# A nanobody against a Glaciecola phosphatase-like domain

A histidine sits on one helix of the target, its ring able to donate a hydrogen bond, accept one or lie against another side chain. The target is the beta-lactamase hydrolase-like protein phosphatase-like domain-containing protein from Glaciecola, possibly a single domain of it, and the binder is a 126-residue nanobody. Every structure and binding outcome here is a computed prediction, never an experimental measurement.

Target sequence: MSNDSVNSQAVKIAKITSQFSVSGEITESDISKLMEQGIDTIINVRPDNECENQISDQQWQALAHKYRLNYLYVPVKPCQYAEEDVAKFRAALALSAGGVHGFCRTGTRAAHLWALANKDKLSFTDMQGALKSKGYDLDNIAAMFEGGQ

Starting nanobody: QVQLVESGGGLVQAGGSLRLSCAVSGRYFHYLPFGWFRQAPGKEREFVAGITNNGARTYVADSAKGRFTISRDNAKNSVYLQMDSLKPEDTALYYCAASLFSFIYGLTDPSFYQYWGQGTQVTVSS

Structure prediction before any mutation:
Amino acid sequence: MSNDSVNSQAVKIAKITSQFSVSGEITESDISKLMEQGIDTIINVRPDNECENQISDQQWQALAHKYRLNYLYVPVKPCQYAEEDVAKFRAALALSAGGVHGFCRTGTRAAHLWALANKDKLSFTDMQGALKSKGYDLDNIAAMFEGGQ
Amino acid sequence: QVQLVESGGGLVQAGGSLRLSCAVSGRYFHYLPFGWFRQAPGKEREFVAGITNNGARTYVADSAKGRFTISRDNAKNSVYLQMDSLKPEDTALYYCAASLFSFIYGLTDPSFYQYWGQGTQVTVSS
């Protein structure tokens, strides 16, 4: 039985590397799709209560438990990334056995945190290229990479 | 990666105390929740105590409530289990474990912990 005509929720998952992807907000129906792609870790960087009917951090913890996923909550406002937030993101990237998926409203904050988490390992130019190929960029936080790129 | 090394086990008389330590390698200690588990011969590994990544919440199994206290020291990258009023039934191999998940669900389930130490033996004599 084909359900192609009834698929009304198409989250756009942007694969940035073989181990990391980003998207806008996801729902429970997206989890199986992410797991089929090898994702075992979800990072929610969208603060609770940014919009009505948003799945809260507490609700995501229950979903992650149900599907046996690693789940981290790293709430950030756009372009306001403390070192603690970057370090949590870096830890998830380094410690996860499978793929890591980050989400917020559009994916931009997750993409920014990924780049900041890797700034000692990857050049700004390489990260910017990978992100721009998928519709994201580092333009609004470029100053955070000054001093060596 | 993350490596965990337990120490502080040994032989102690019933009613005595021990303090277990878990030294954690790597720069990610501050961001990980931890649990202590134990396994007696012929039994399954059971949860003893857990602590959130920021240390704000701790959880202790009913069998150890009031007697055991979990704590963490981020400056020393260490997790501790203070065990008071020890009983012979506390005799077990004690493991420190770390997880990536947020610490509301799955805290007592060993399958939600990705990193484990080798264990330290605690033996309580009557």

Numbering runs sequentially along each chain and follows no antibody scheme. All substitutions are in the nanobody, and each mutant is built on and compared with the current lead. At first that is the starting design, which the calculation cannot place reliably on the target.

## The CDR1 and CDR3 loops

Problem: What happens in CDR1 with glutamine in place of Tyr28 and serine in place of Tyr31?

Solution: Predicted binding is about the same, and the lead stays. Two aromatic rings give way to smaller polar groups, but neither design has a dependable pose from which to read contacts.

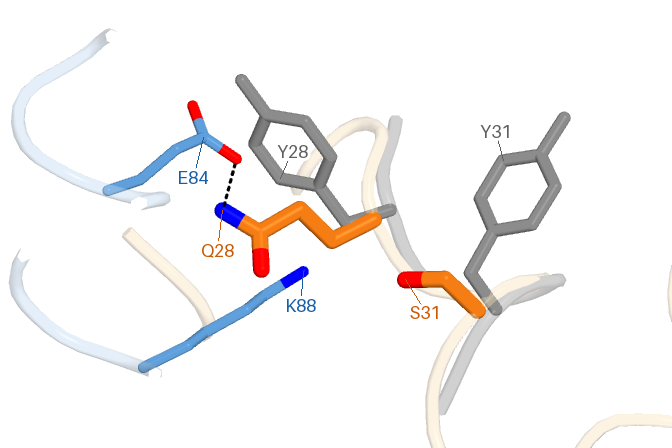
Gln28 and Ser31 near the target's Glu84 and Lys88, with the old binder laid onto the new pose, old side chains gray, new ones orange and target residues blue. Throughout, dashed lines are the polar contacts of just the one model drawn; the discussion ignores those that don't recur across predictions.

Problem: What about aspartate in place of Tyr28, with tyrosine in place of Ser111 in CDR3?

Solution: The calculation has no real preference, so neither is kept. Adding a charge to one loop and a ring to the other leaves the placement unresolved.

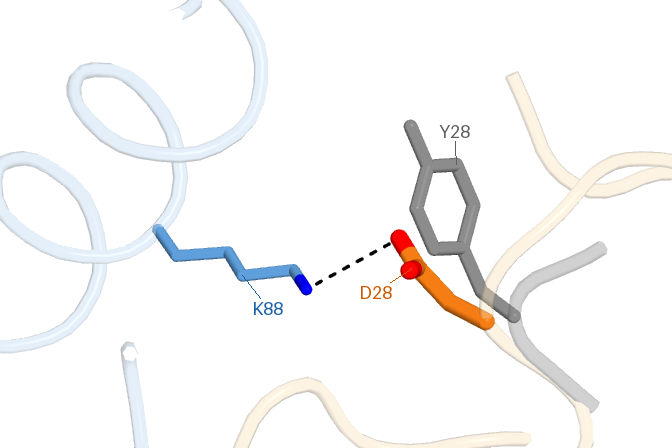
Aspartate in place of Tyr28 near the target's Lys88, with the old binder laid onto the new pose.

Problem: How does the design fare with asparagine in place of His30 in CDR1 and phenylalanine in place of Tyr105 in CDR3?

Solution: Predicted binding hardly moves, and the lead is unchanged. A pose does emerge: Phe105 lies against the target's Gln58, Gln61, Ala62 and His65, and its backbone hydrogen-bonds to that histidine. Asn30 finds no lasting partner. The contacts do not explain why no gain follows.

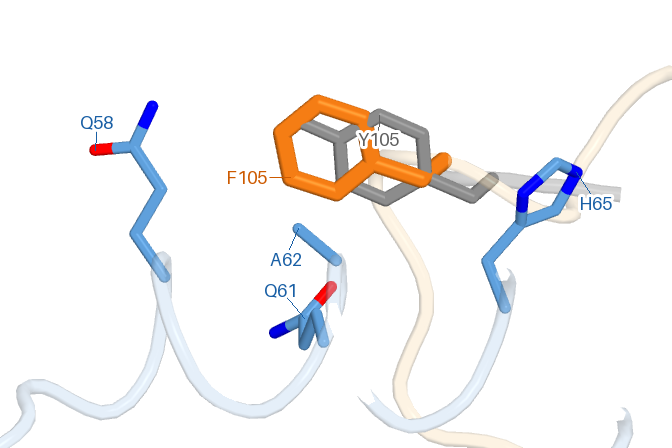
Phenylalanine in place of Tyr105, with the target's Gln58, Gln61, Ala62 and His65.

Problem: Within CDR3, what follows from alanine in place of Gly106 and aspartate in place of Phe112?

Solution: The mutant is disfavored by the calculation and dropped. Alanine restricts the backbone and aspartate replaces a hydrophobic ring with a charge, but without a reliable pose the cause stays open.

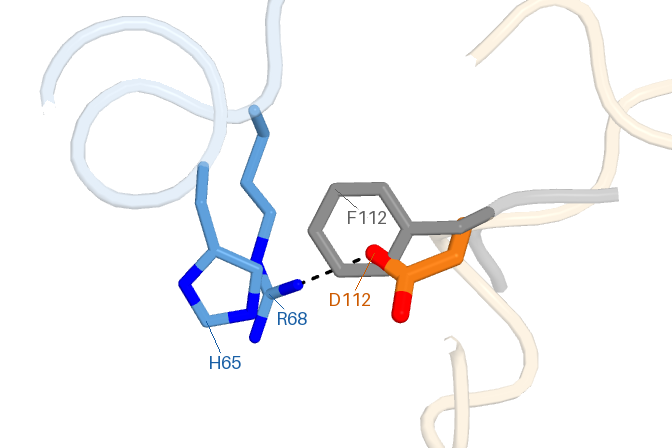
Aspartate in place of Phe112, with the target's His65 and Arg68.

Problem: In the same loop, what comes of threonine in place of Phe101 and glycine in place of Phe103?

Solution: Predicted binding is stronger, and this mutant becomes the current lead. The nanobody now has a defined position, with Thr101 hydrogen-bonded to the target's Asn70 and Gly103 grazing its Gln61. Removing two bulky rings may let the loop approach the target's strand, though the credit belongs to the pair.

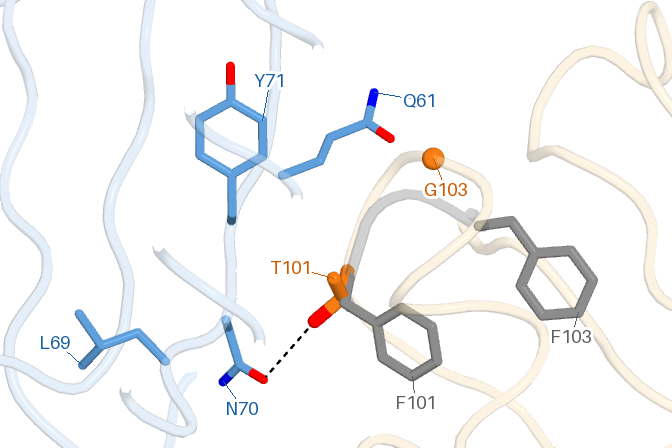
Thr101 and Gly103 in place of phenylalanines, with the target's Gln61, Leu69, Asn70 and Tyr71.

## The helical surfaces

Problem: What is the effect of phenylalanine in place of Tyr31 in CDR1 and isoleucine in place of Phe112 in CDR3?

Solution: The mutant is predicted to bind more tightly and takes over as lead. Tyr31 rests on the target's Ala87 and Lys88, and Phe31 reaches its Ala91 as well. A ring without a hydroxyl plausibly suits these methyl groups and the lysine's hydrocarbon stem. Elsewhere contact shrinks: Phe112 lies against the target's His65 and Arg68, whereas Ile112 only brushes His65, and the binder's Leu32 loosens from the target's Leu95.

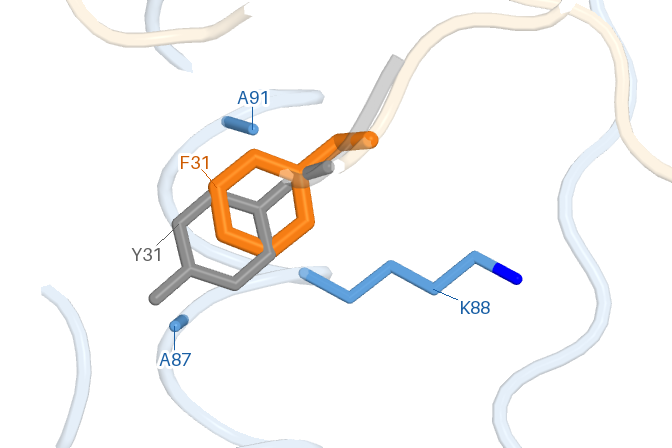
Phenylalanine in place of Tyr31, with the target's Ala87, Lys88 and Ala91.

Problem: How does CDR1 respond to phenylalanine in place of Tyr28 and lysine in place of Leu32?

Solution: Predicted binding is far weaker, and the pair is discarded. In the lead, Tyr28 covers the target's Ala91, Ala94 and Leu95, while Leu32 just reaches Leu95. The mutant has no trustworthy pose. A charge beside this hydrophobic patch could be costly, but so could losing the tyrosine's hydroxyl.

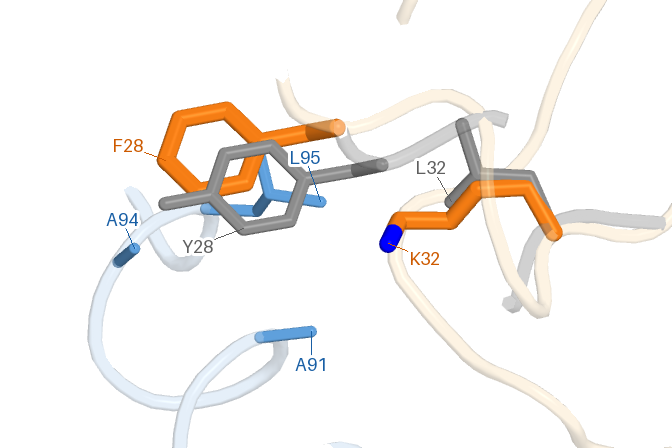
Phe28 and Lys32 in the mutant laid onto the earlier pose, with the target's Ala91, Ala94 and Leu95.

Problem: On this lead, what happens with aspartate in place of Tyr28 and asparagine in place of Tyr105?

Solution: The calculation strongly disfavors the mutant, so the lead holds. Tyr28 covers the alanine and leucine patch on one target helix, and Tyr105 lies on Gln61 and Ala62 of another. Short polar side chains probably cannot replace those broad surfaces, and the pose dissolves. Aspartate at 28 is also in an earlier neutral mutant, but there the parent has no settled pose to lose.

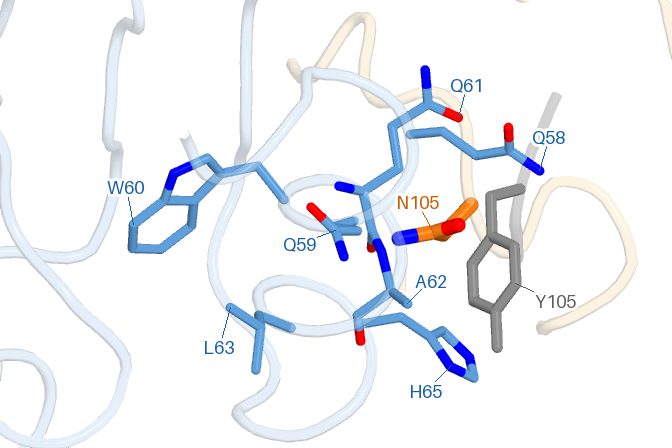
Asparagine in place of Tyr105, laid onto the earlier pose beside the target's helix from Gln58 to His65.

Problem: And with lysine in place of Tyr28 and glutamine in place of Gly106?

Solution: This mutant is predicted to bind much more weakly and is set aside. Its placement is again uncertain. Lysine brings a charge to the nonpolar patch that Tyr28 covers, and glutamine adds bulk where Gly106 skims the target's His65. Either could be responsible.

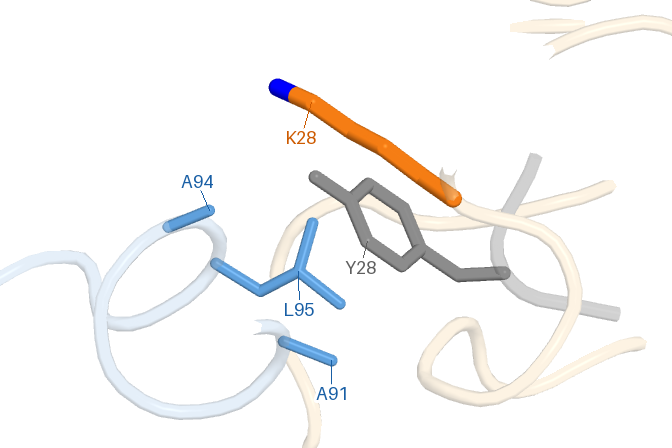
Lysine in place of Tyr28, with the target's Ala91, Ala94 and Leu95.

## The strand edge and the rim

Problem: What do isoleucine in place of Ser102 and leucine in place of Asp109 do in CDR3?

Solution: They make predicted binding much weaker, and neither is retained. Ser102 pairs backbone to backbone with the target's Tyr71, sits against Leu72 and hydrogen-bonds to the backbone of Tyr73. Asp109 hydrogen-bonds to the target's His65. Hydrocarbon side chains cannot make hydrogen bonds, which may be why no clear pose survives.

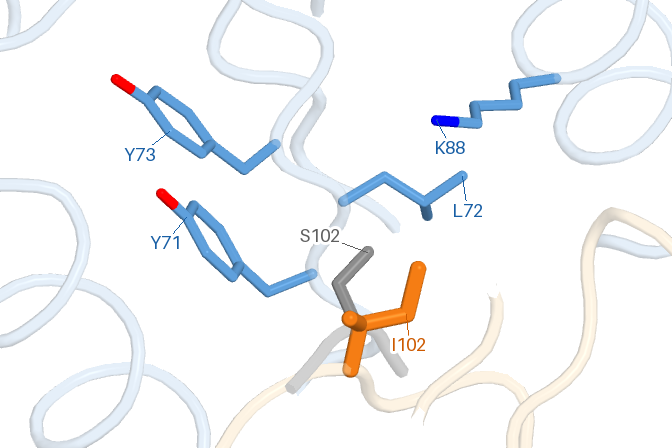
Isoleucine in place of Ser102, with the target's Tyr71, Leu72, Tyr73 and Lys88.

Problem: What results from serine in place of Asn53 in CDR2 and arginine in place of Ser99 in CDR3?

Solution: The mutant is favored by the calculation and becomes the current lead. Asn53 only grazes the target's Lys88, and Ser53, Ser99 and Arg99 make no persistent contact. The binder's Ile112 does settle against the target's His65, so an indirect effect on loop shape is possible, but the substituted residues' contacts do not explain the gain.

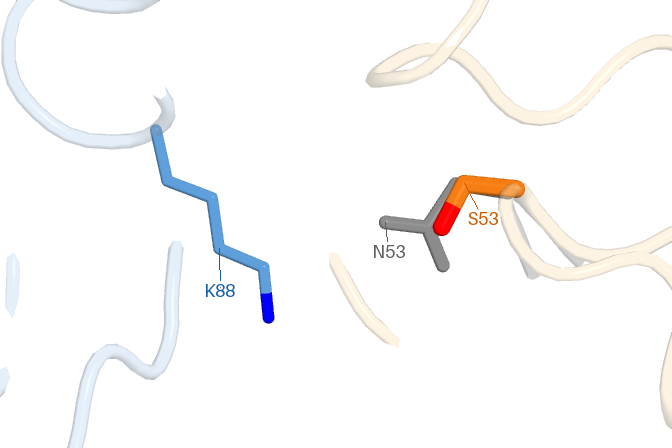
Serine in place of Asn53, with the target's Lys88.

Problem: How does the design take phenylalanine in place of Tyr28 and leucine in place of Tyr105?

Solution: Predicted binding is far weaker, and both tyrosines stay. Each new residue keeps its predecessor's target partners: Ala91, Ala94 and Leu95 for Phe28, and Gln61 and Ala62 for Leu105. The binder's framework Val2 even gains contact with Leu95. However, the target's His65 loses both its hydrogen bond to Asp109 and its packing with Ile112. A shift in CDR3 may contribute, though the contacts only partly explain so large a drop.

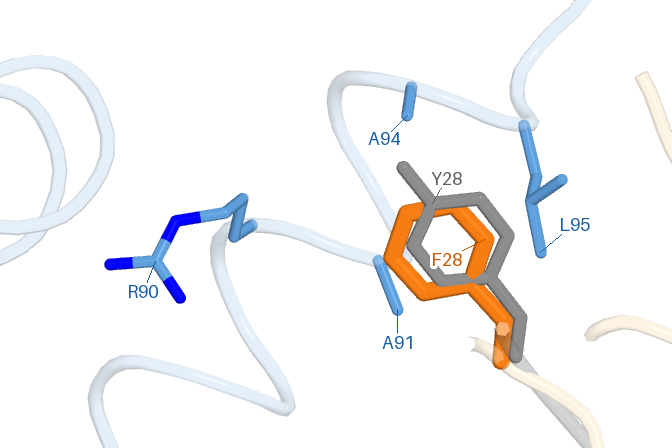
Phenylalanine in place of Tyr28, with the target's Arg90, Ala91, Ala94 and Leu95.

Problem: What about leucine in place of Phe31 and proline in place of Tyr115, at the end of CDR3?

Solution: The mutant is predicted to bind more weakly and is not kept. Phe31 spans the target's Ala87, Lys88 and Ala91, while the smaller leucine holds only Ala87. Tyr115 hydrogen-bonds to the backbone of the target's Leu95, and proline makes no stable contact. Nearby, the binder's Gln114 loses its bond to Asn70 and Ile112 slips from His65, perhaps because proline reshapes the loop.

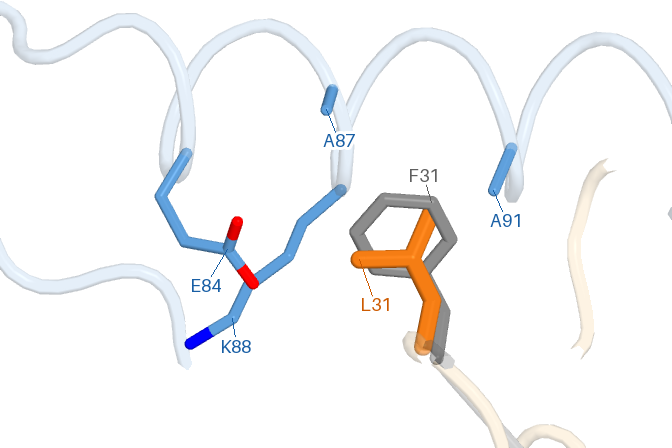
Leucine in place of Phe31, with the target's Glu84, Ala87, Lys88 and Ala91.

## The middle of CDR3 and its surroundings

Problem: What follows from glycine in place of Thr101 and serine in place of Gly103?

Solution: The calculation disfavors the pair, leaving the lead as it is. Thr101 by now lightly touches the target's Leu69, Asn70 and Tyr71, and Gly101 brushes Tyr71 and Leu72 instead. Ser103 presses on the target's Gln61 more than glycine does, yet Asp109 and Ile112 lose their hold on its His65. Extra flexibility at 101 or extra bulk at 103 may displace the loop.

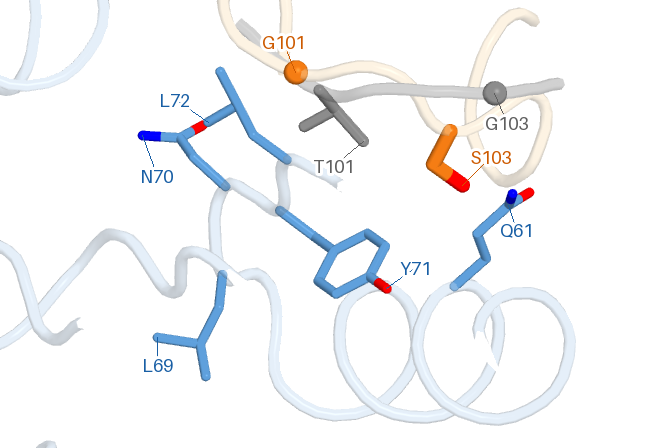
Gly101 and Ser103 in place of threonine and glycine, with the target's Gln61 and Leu69 through Leu72.

Problem: What happens with serine in place of Tyr28 and phenylalanine in place of Leu100 in CDR3?

Solution: Predicted binding is much weaker, so the mutant is dropped. Ser28 keeps the target's Leu95 but no longer covers Ala91 and Ala94. Leu100 nestles among the target's Asn70, Leu72, Leu95 and Ser96, and Phe100 loses Ser96, while Ile112 again leaves His65. Serine seems too small for its patch, and the rigid ring may fit less well than leucine.

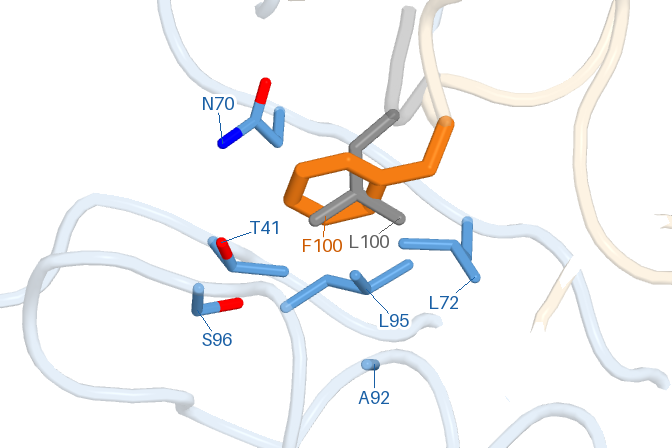
Phenylalanine in place of Leu100, with the target's Thr41, Asn70, Leu72, Ala92, Leu95 and Ser96.

Problem: What is the effect in CDR3 of threonine in place of Ser102 and alanine in place of Leu107?

Solution: This mutant is predicted to bind more tightly and becomes the lead. Unlike isoleucine, threonine retains a hydroxyl, and it preserves serine's contacts with the target's Tyr71, Leu72 and Tyr73. Its branched shape may also steady an extended backbone. Neither residue at 107 makes lasting contact. The binder's Val2 and Leu32 now rest on the target's Leu95 and the Tyr105 backbone hydrogen-bonds to Gln61, while Leu100 releases Leu72 and Ile112 releases His65. Either substitution could drive this adjustment.

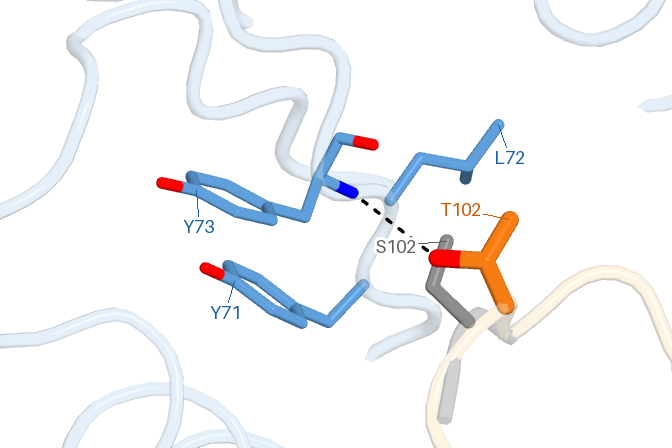
Threonine in place of Ser102, with the target's Tyr71, Leu72 and Tyr73.

Problem: What comes of tyrosine in place of Phe34 in CDR1 and aspartate in place of Asn54 in CDR2?

Solution: Predicted binding is essentially unchanged, and the lead stands. Neither position engages the target steadily before or after, which probably explains why an added hydroxyl and charge matter little.

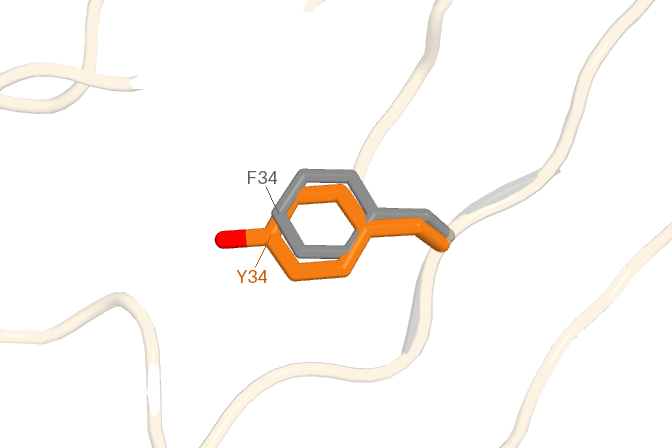
Tyrosine in place of Phe34, with no target residue close enough to draw.

## The whole interface

The best design overall is that last lead, carrying Phe31, Ser53, Arg99, Thr101, Thr102, Gly103, Ala107 and Ile112. It is predicted to bind far more tightly than the starting nanobody, with a confidently modelled interface.

Final nanobody: QVQLVESGGGLVQAGGSLRLSCAVSGRYFHFLPFGWFRQAPGKEREFVAGITSNGARTYVADSAKGRFTISRDNAKNSVYLQMDSLKPEDTALYYCAARLTTGIYGATDPSIYQYWGQGTQVTVSS

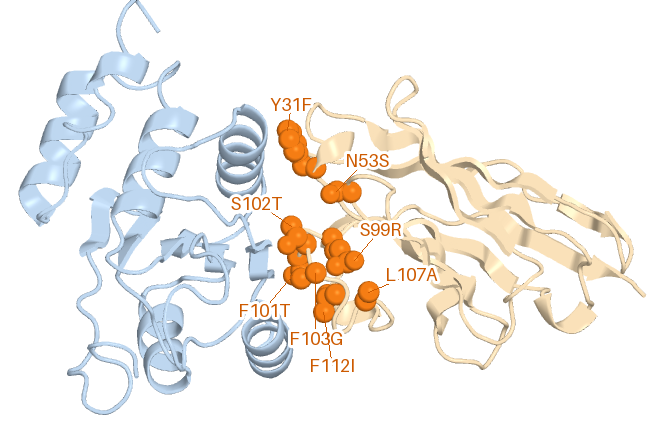
The final complex, with the target pale blue, the binder pale orange and side chains that differ from the start as orange spheres.

Substitutions come in pairs throughout, so preferences at single positions are inferences. Along the target's strand, the predictions favor small hydroxyl-bearing residues. The binder's Thr101 bonds to the backbone of Tyr71, Thr102 engages Tyr71 through Tyr73, and glycine follows at 103.

On the target's helix from Ala87 to Leu95, they favor aromatic and hydrophobic cover: tyrosine at 28 and phenylalanine at 31, with Val2, Leu32 and Leu100 gathered around the target's Leu95. On the other helix, the binder's Tyr105 lies across Gln61, Ala62 and His65, and Asp109 hydrogen-bonds to the histidine. The binder's Ser111, Gln114 and Tyr115 add hydrogen bonds to the target's Arg68, Asn70 and Leu95 backbone, respectively.

Once a pose is established, every mutant that replaces Tyr28 is strongly disfavored, even with phenylalanine, as is every one that replaces Tyr105. The predictions also argue against charges beside the hydrophobic patch, bulky rings at 100, 101 and 103, proline at 115, and purely hydrocarbon side chains at 102 and 109.